# Minibinder edits against a Demequina nucleotidyltransferase family protein

The target is a nucleotidyltransferase family protein from unclassified Demequina.

Target sequence: MLDWDEVRARIVALGMGLDDVILMGSGPMLAHGLVDRIGDVDLVARGAAWRHAALCGSSEAGARGDQVVRLHGSVEVFSGWFGRPADEVFATASRVDGILVGSLEEVLAFKLVLGRPKDLPHIAILREAIRRSGTSFS

Starting binder sequence: MTLRERIRAENRRAVEEVAAEDGGHLSGEAFRRLFREGLEEHPELTVDDLIDLARLLMVYSGRPR

Computed backbone of the complex, before any changes:
């Protein structure tokens, strides 16, 4: 299980351009302090960053048709996100400590679609965090 | 028709209207906005209702089929 500093260090160590890599999965929850640690580092990469990742490991088709490269240290790099082109998730990204992270809405949506029992506590946290951010940032 | 069925129909109509404005595709910003609005307008929605909304949004956010 990884804390924010460890996740950040693994992303930076990949040597990809940080403007073309976005942290997805449970990573945005960690970046925003909604959870203390996560098990995997899920990244979406575009352009030269994707090509870099594809040179570092073998790509394969993921469950929803996106290509994925599995790297050391529980890092996975995707060419898209749930059938969506990579650029669409970058459109709503925020930057946390130099790392682009997906919006909490994107995280909630994919966890709902996956339907994993382990994600139920995260779904509850995300609903509350999204509700509060709409109120707190008005 | 139940309240939840009416909410689902309303969400579907709203998503379809926004997608039609953009040629049947939702931008990442439209996806975020529509999901946040659905969550805020209907706090009584269950997880199953939200799954339906998320699946709907992803249909219009994917690559053309």
């Amino acid at each position: 299980m990884l804390d924010w500093d460890e996740v950040r260090a693994r992303i930076v160590a990949l040597g990809m351009g940080l403007d073309d890599v976005i942290l997805m999965g449970s990573g945005p929850m960690l970046a925003h302090g909604l959870v203390d640690r996560i098990g995997d580092v899920d990244l979406v990469a575009r352009g030269a960053a994707w090509r870099h990742a594809a040179l570092c490991g073998s790509s394969e088709a993921g469950a929803r048709g996106d290509q994925v490269v599995r790297l050391h240290g529980s890092v996975e790099v995707f060419s898209g996100w749930f059938g969506r082109p990579a650029d669409e998730v970058f459109a709503t990204a925020s930057r946390v400590d130099g790392i682009l992270v997906g919006s909490l809405e994107e995280v909630l949506a994919f966890k709902l679609v996956l339907g994993r029992p382990k994600d139920l506590p995260h779904i509850a946290i995300l609903r509350e965090a999204i509700r509060r951010s709409g109120t707190s940032f008005s | 028709m139940t309240l939840r069925e009416r909410i689902r129909a309303e969400n579907r109509r709203a998503v379809e209207e926004v997608a039609a404005e953009d040629g049947g595709h939702l931008s990442g910003e439209a996806f975020r906005r529509l999901f946040r609005e659905g969550l805020e307008e209907h706090p009584e929605l269950t997880v199953d209702d939200l799954i339906d909304l998320a699946r709907l949004l992803m249909v219009y956010s994917g690559r053309p089929r």

All structures and outcomes here are computed predictions, assessed at the binding interface rather than measured.

## Step 1: E29N

Once E29N is in the sequence, predicted affinity is about the same. In binder helix 2, E29 rests against target T92, while the shorter, neutral asparagine only grazes target A91 and T92. That contact seems to contribute little, and the starting design remains the baseline.

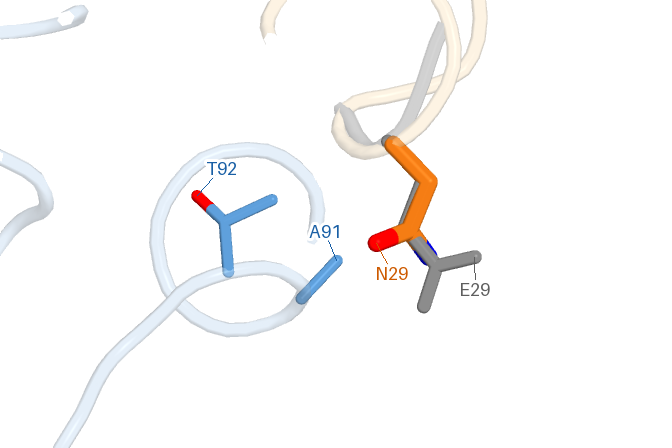
E29N beside target A91 and T92, with the old side chain gray, the new one orange and target residues blue. Here and below, any dashes link polar atoms that lie close in one sampled model; the text goes by what most predictions agree on, which may be fewer bonds.

## Step 2: F35M

Predicted affinity for the F35M variant goes up. The phenylalanine in helix 2 lies against target E105, L108, A109 and L112, whereas methionine keeps only E105 and L108. A flexible hydrophobic chain may fit this helical surface more comfortably than a rigid ring, despite touching less of it. F35M joins the baseline.

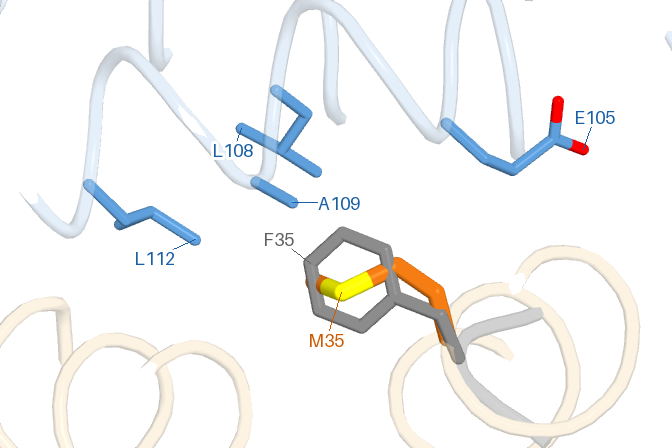
F35M with target E105, L108, A109 and L112.

## Step 3: R32M

With R32M in place, the binder is predicted to underperform the baseline. Methionine keeps this helix 2 position against target T92, S103 and E105 but gives up arginine's salt bridge to E105. Elsewhere, binder P43 gains a backbone hydrogen bond to target R127. These contacts alone do not establish the cause of the decline, and the edit is dropped.

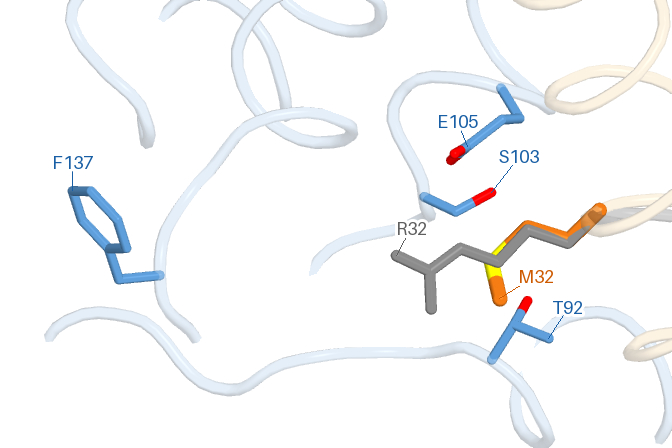
R32M with target T92, S103, E105 and F137.

## Step 4: R32V

If the binder carries R32V, it is expected to bind more strongly. Valine sits against target T92, E105 and E106. It forfeits the salt bridge just as methionine does, so charge cannot explain their opposite outcomes. A compact, branched side chain plausibly suits this spot better than a long one. R32V is carried forward.

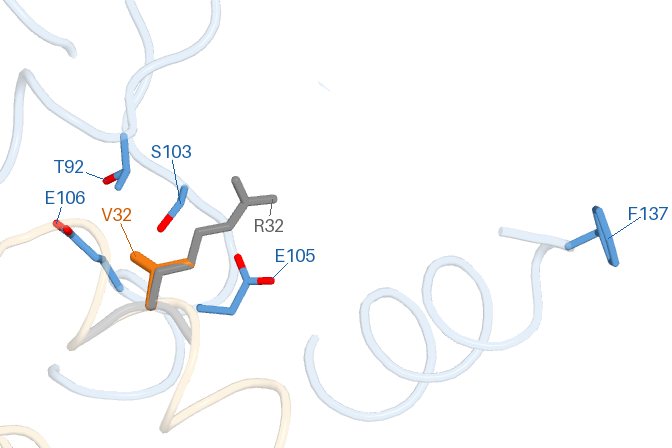
R32V with target T92, S103, E105, E106 and F137.

## Step 5: R55A

Once R55A is introduced, computed affinity is far lower. Both residues at this helix 3 position merely brush target V113, but binder R36 loses its salt bridge to target E105 and its hydrogen bonds to target S133 and the I130 backbone. R55 may therefore support the binding arrangement indirectly, and it stays.

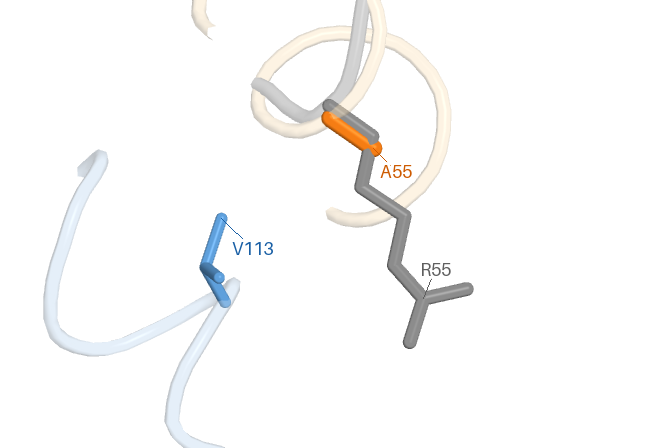
R55A beside target V113.

## Step 6: L26H/L39I/S61E

Predicted affinity for L26H/L39I/S61E falls sharply. In the baseline, binder L26 grazes target E88 from a loop, L39 in helix 2 meets target L108 and I130, and S61 in helix 3 meets target R84. The variant cannot be placed reliably on the target, so its contacts are unknown and no single edit can be blamed. None is kept.

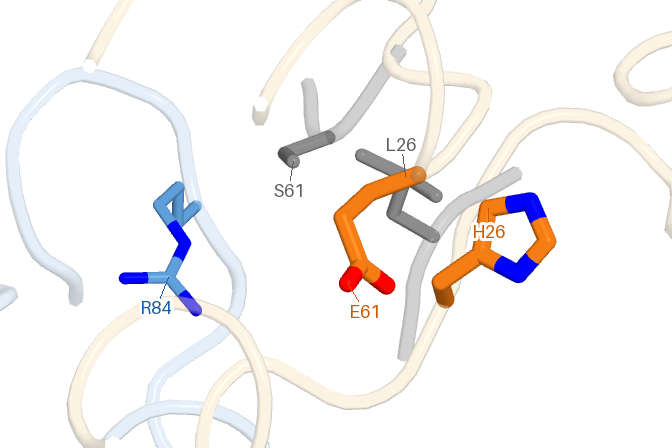
S61E and L26H with target R84, the variant overlaid on the earlier design's pose.

## Step 7: L45A

With L45A in place, the modelled binder outbinds the baseline. This loop residue hydrogen-bonds to target R127 through its backbone, which alanine does too. The leucine side chain thus seems dispensable, though the contacts do not explain the gain. L45A enters the baseline.

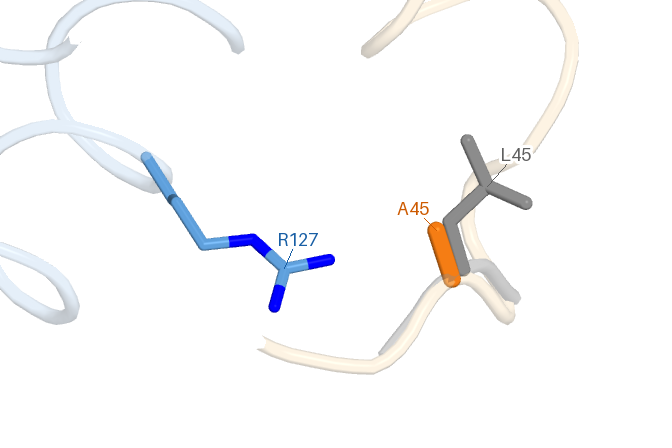
L45A beside target R127.

## Step 8: L26N

If the binder takes on L26N, it is predicted to bind less strongly. Either loop residue only skims target E88, yet binder R63 loses its backbone hydrogen bond with target G83 and its contact with target P85. Leucine may help hold the binder's shape in a way that polar asparagine cannot. L26 is retained.

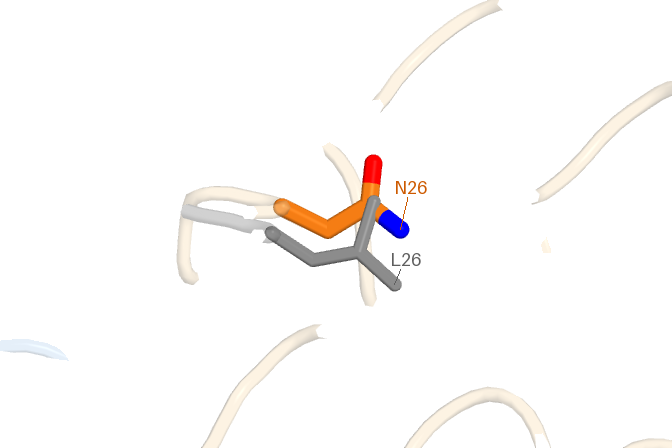
L26N, with no target residue near enough to draw.

## Step 9: G62Y

Once G62Y is in the sequence, expected affinity is essentially unchanged. The loop glycine lightly touches target G83, while tyrosine reaches out to hydrogen-bond with target R64. There seems to be room for a large side chain, but the added bond brings no clear benefit, and the baseline stands.

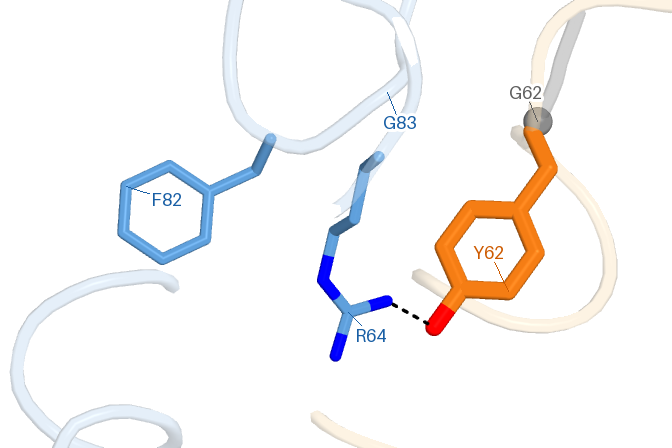
G62Y with target R64, F82 and G83.

## Step 10: H25N/L39Y/R63Q

Predicted affinity for H25N/L39Y/R63Q drops steeply. Both loop positions lose steady contact. H25N removes a hydrogen bond to target E88, and R63Q removes a salt bridge to target D66, hydrogen bonds to the target backbone at S79 and G83, and packing against target P85.

At binder position 39, tyrosine leaves target L108, lies against I130 and R131, and hydrogen-bonds to the R127 backbone. Binder V32 also loses target E106, and binder R36 loses its bonds to target I130 and S133. The losses are too widespread to assign to one edit, and all are discarded.

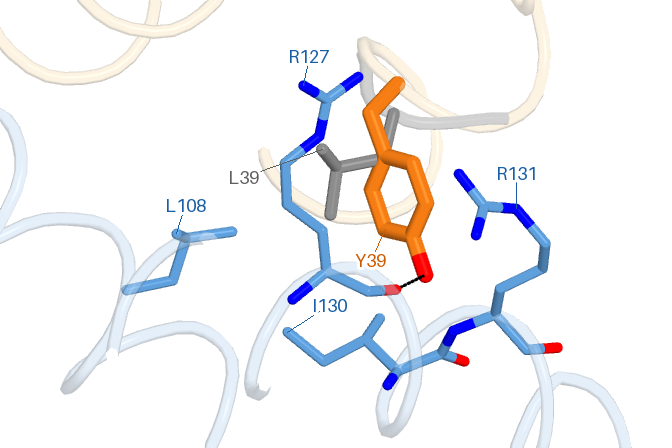
L39Y with target L108, R127, I130 and R131.

## Step 11: I51A/M58F/G62A

With I51A/M58F/G62A in place, the binder is computed to outbind the baseline. In helix 3, F58 keeps methionine's contacts with target F82, A109, F110 and V113 and adds R84. Binder A51 still meets target L112, and A62 still grazes target G83. Binder M35 shifts from target L108 to L112.

An aromatic ring plausibly fills this largely hydrophobic patch well, but its effect cannot be separated from those of the alanines. All three edits are carried forward.

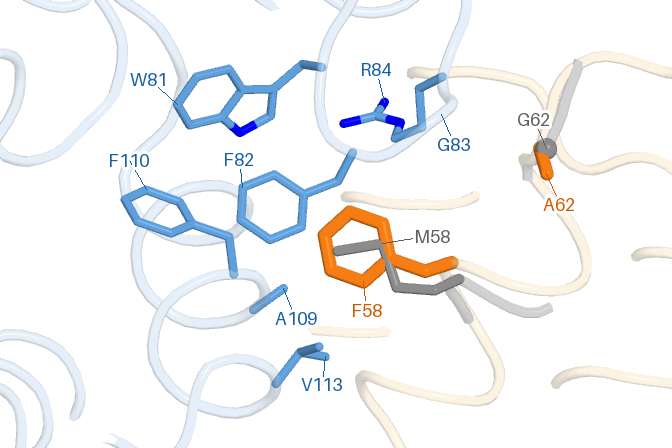
M58F and G62A with target W81, F82, G83, R84, A109, F110 and V113.

## Step 12: G28M/R36A/R63V

If the binder carries G28M/R36A/R63V, it is expected to bind far less strongly. In helix 2, M28 presses against target R84 and E106, where glycine makes only glancing contacts, and binder F31 and F58 both lose target R84. Binder A36 gives up the polar links to target E105, I130 and S133. Binder V63 keeps target P85 but loses the backbone bond with G83. Crowding and lost polar anchors could both contribute. The baseline is kept.

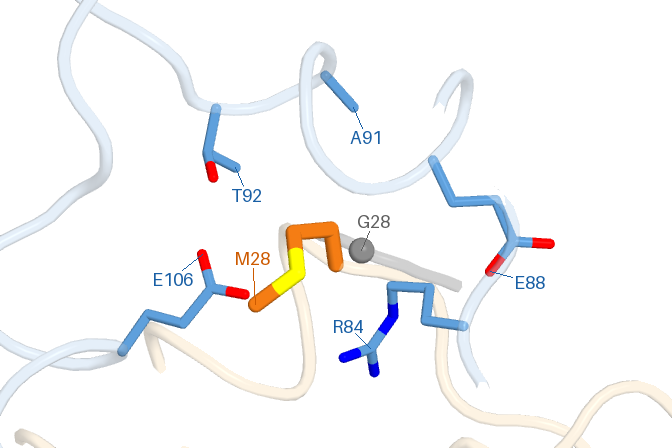
G28M with target R84, E88, A91, T92 and E106.

## Step 13: F31R/A45Q/L50Q

Once F31R/A45Q/L50Q is introduced, predicted affinity is lower. F31 in helix 2 lies against target R84, E106 and A109. Arginine instead forms salt bridges with target E88 and E106 while approaching the like charge of R84. Binder Q45 keeps the backbone bond to target R127, and Q50 in helix 3 stays on target L112 while trading packing on R127 for a hydrogen bond.

Binder H25 loses its bond to target E88, binder L39 loses target L108, binder M35 moves from target L112 to L108, and binder E29 gains target A91 and T92. The new polar bonds apparently do not repay the disturbed packing, and the set is dropped.

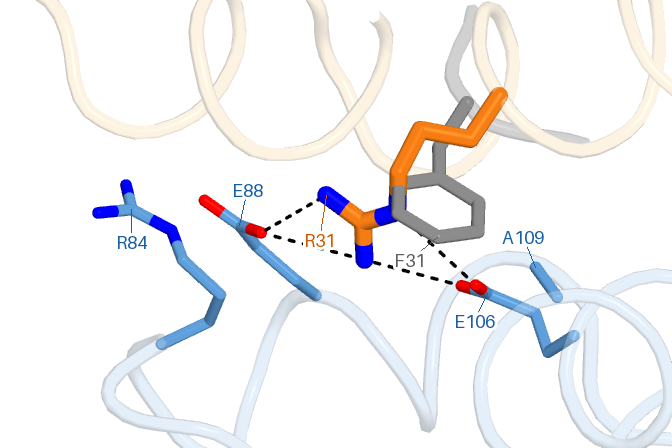
F31R with target R84, E88, E106 and A109.

## Step 14: H25R/M35N/R36L

Predicted affinity for H25R/M35N/R36L goes down sharply. Binder R25 loses histidine's hydrogen bond to target E88 and only skims target P85. Binder N35 bonds to the backbone of target E105 but leaves the hydrophobic A109 and L112. Binder L36 cannot make arginine's polar bonds and hardly reaches target E105 and I130. Each edit removes something plausibly useful, so their shares are unclear. None is kept.

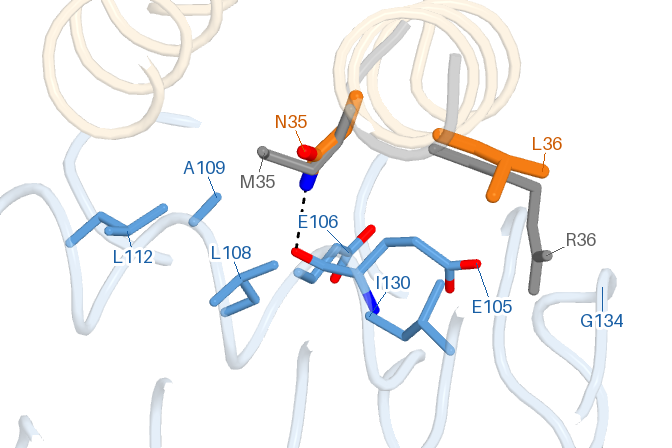
M35N and R36L with target E105, E106, L108, A109, L112, I130 and G134.

## Step 15: S61G

With S61G in place, the modelled binder roughly matches the baseline. Serine in helix 3 rests on target R84, whereas glycine only brushes target R84 and P85. This small side chain appears to add little, and the baseline keeps S61.

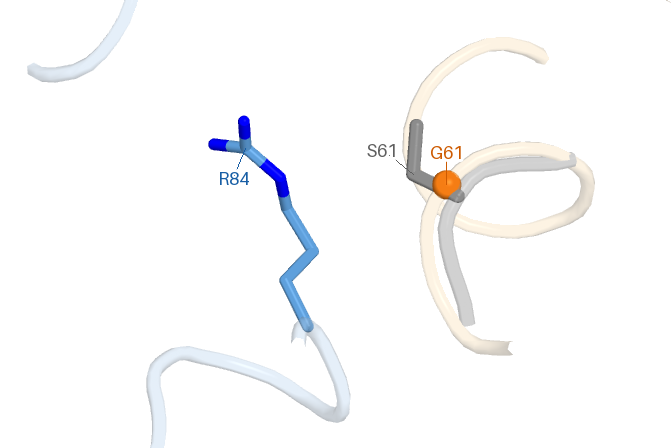
S61G beside target R84.

## Step 16: A51P

If the binder takes on A51P, it is predicted to bind much less strongly. Proline still touches target L112, as alanine does, although binder M35 loses that residue. Proline lacks a backbone amide hydrogen and may distort helix 3, which accommodates both isoleucine and alanine here. A51 stays.

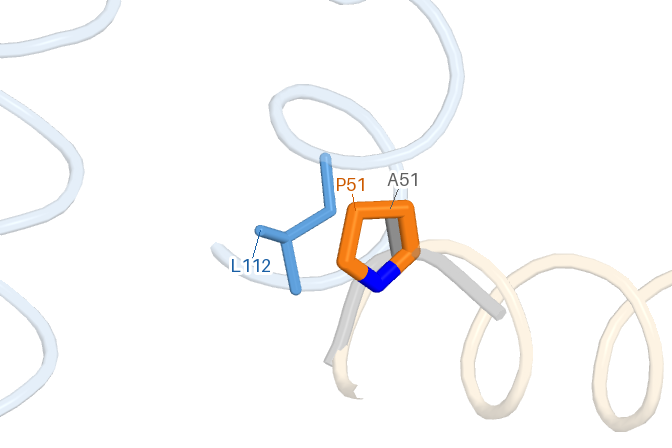
A51P beside target L112.

## Step 17: F31R

Once F31R alone is in the sequence, computed affinity is lower. Arginine again replaces the ring's packing with salt bridges to target E88 and E106, close to positively charged R84. Binder H25 loses its bond to target E88 and binder F58 loses target R84, while binder E29 and M35 gain target T92 and L108, respectively.

This edit is therefore unfavorable even without the glutamines of step 13. Lost aromatic packing, charge repulsion and competition for target E88 are all plausible causes. F31 is retained.

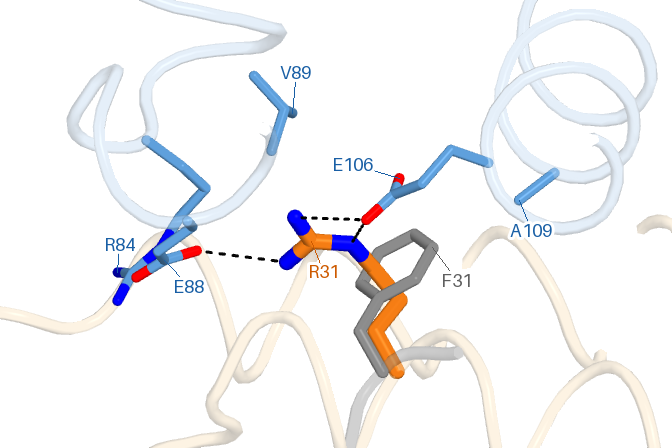
F31R with target R84, E88, V89, E106 and A109.

## Step 18: R36H

Predicted affinity for the R36H variant stays about the same. Histidine remains against target E105 and I130 and hydrogen-bonds to E105, without arginine's salt bridge or its bonds to S133 and the I130 backbone. Packing plus a polar link to E105 may be enough here. The baseline keeps R36.

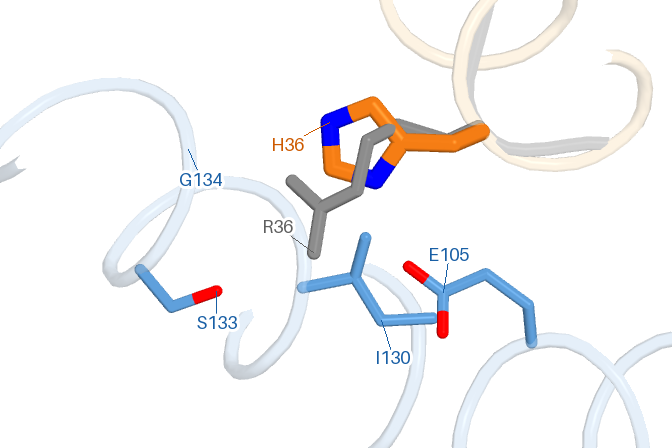
R36H with target E105, I130, S133 and G134.

## The resulting design

The best design is the baseline from step 11. It carries R32V/F35M/L45A/I51A/M58F/G62A and is predicted to bind far more strongly than the start.

Final binder sequence: MTLRERIRAENRRAVEEVAAEDGGHLSGEAFVRLMREGLEEHPEATVDDLADLARLLFVYSARPR

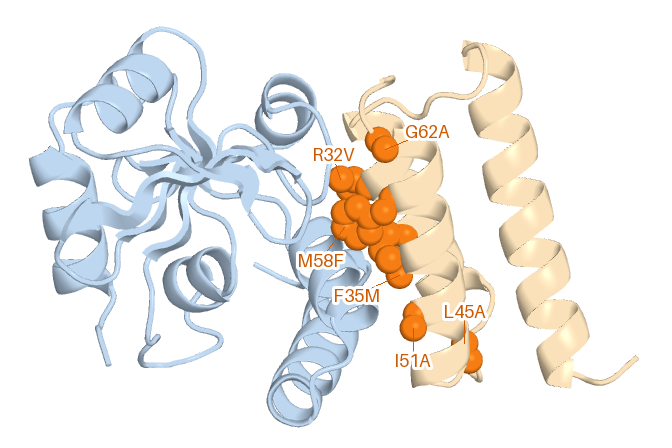
The whole final complex, with the target pale blue, the binder pale orange and side chains that differ from the start as orange spheres.

## What this target wants from a binder

The predictions favor a hydrophobic face on binder helices 2 and 3, set against the target helix spanning E105 to V113. On the binder, that means aromatic F31, compact V32 and flexible M35, with L39, L50 and A54 completing the surface. F58 suits the patch around target F82 and F110, though it is tested only together with A51 and A62. Alanine suffices at binder position 45, where the backbone makes the bond.

Around this face, the favored designs keep polar links from binder H25 to target E88, from arginine or histidine at binder position 36 to target E105, and from the backbone of binder R63 to target G83. Binder L26 and R55 are worth preserving despite scant direct contact, while positions 29, 61 and 62 tolerate the edits tried.

The predictions disfavor proline at binder position 51, methionine at 32, arginine at 31 beside target R84, and combined edits that strip several polar links. An extra salt bridge or hydrogen bond does not by itself raise predicted affinity.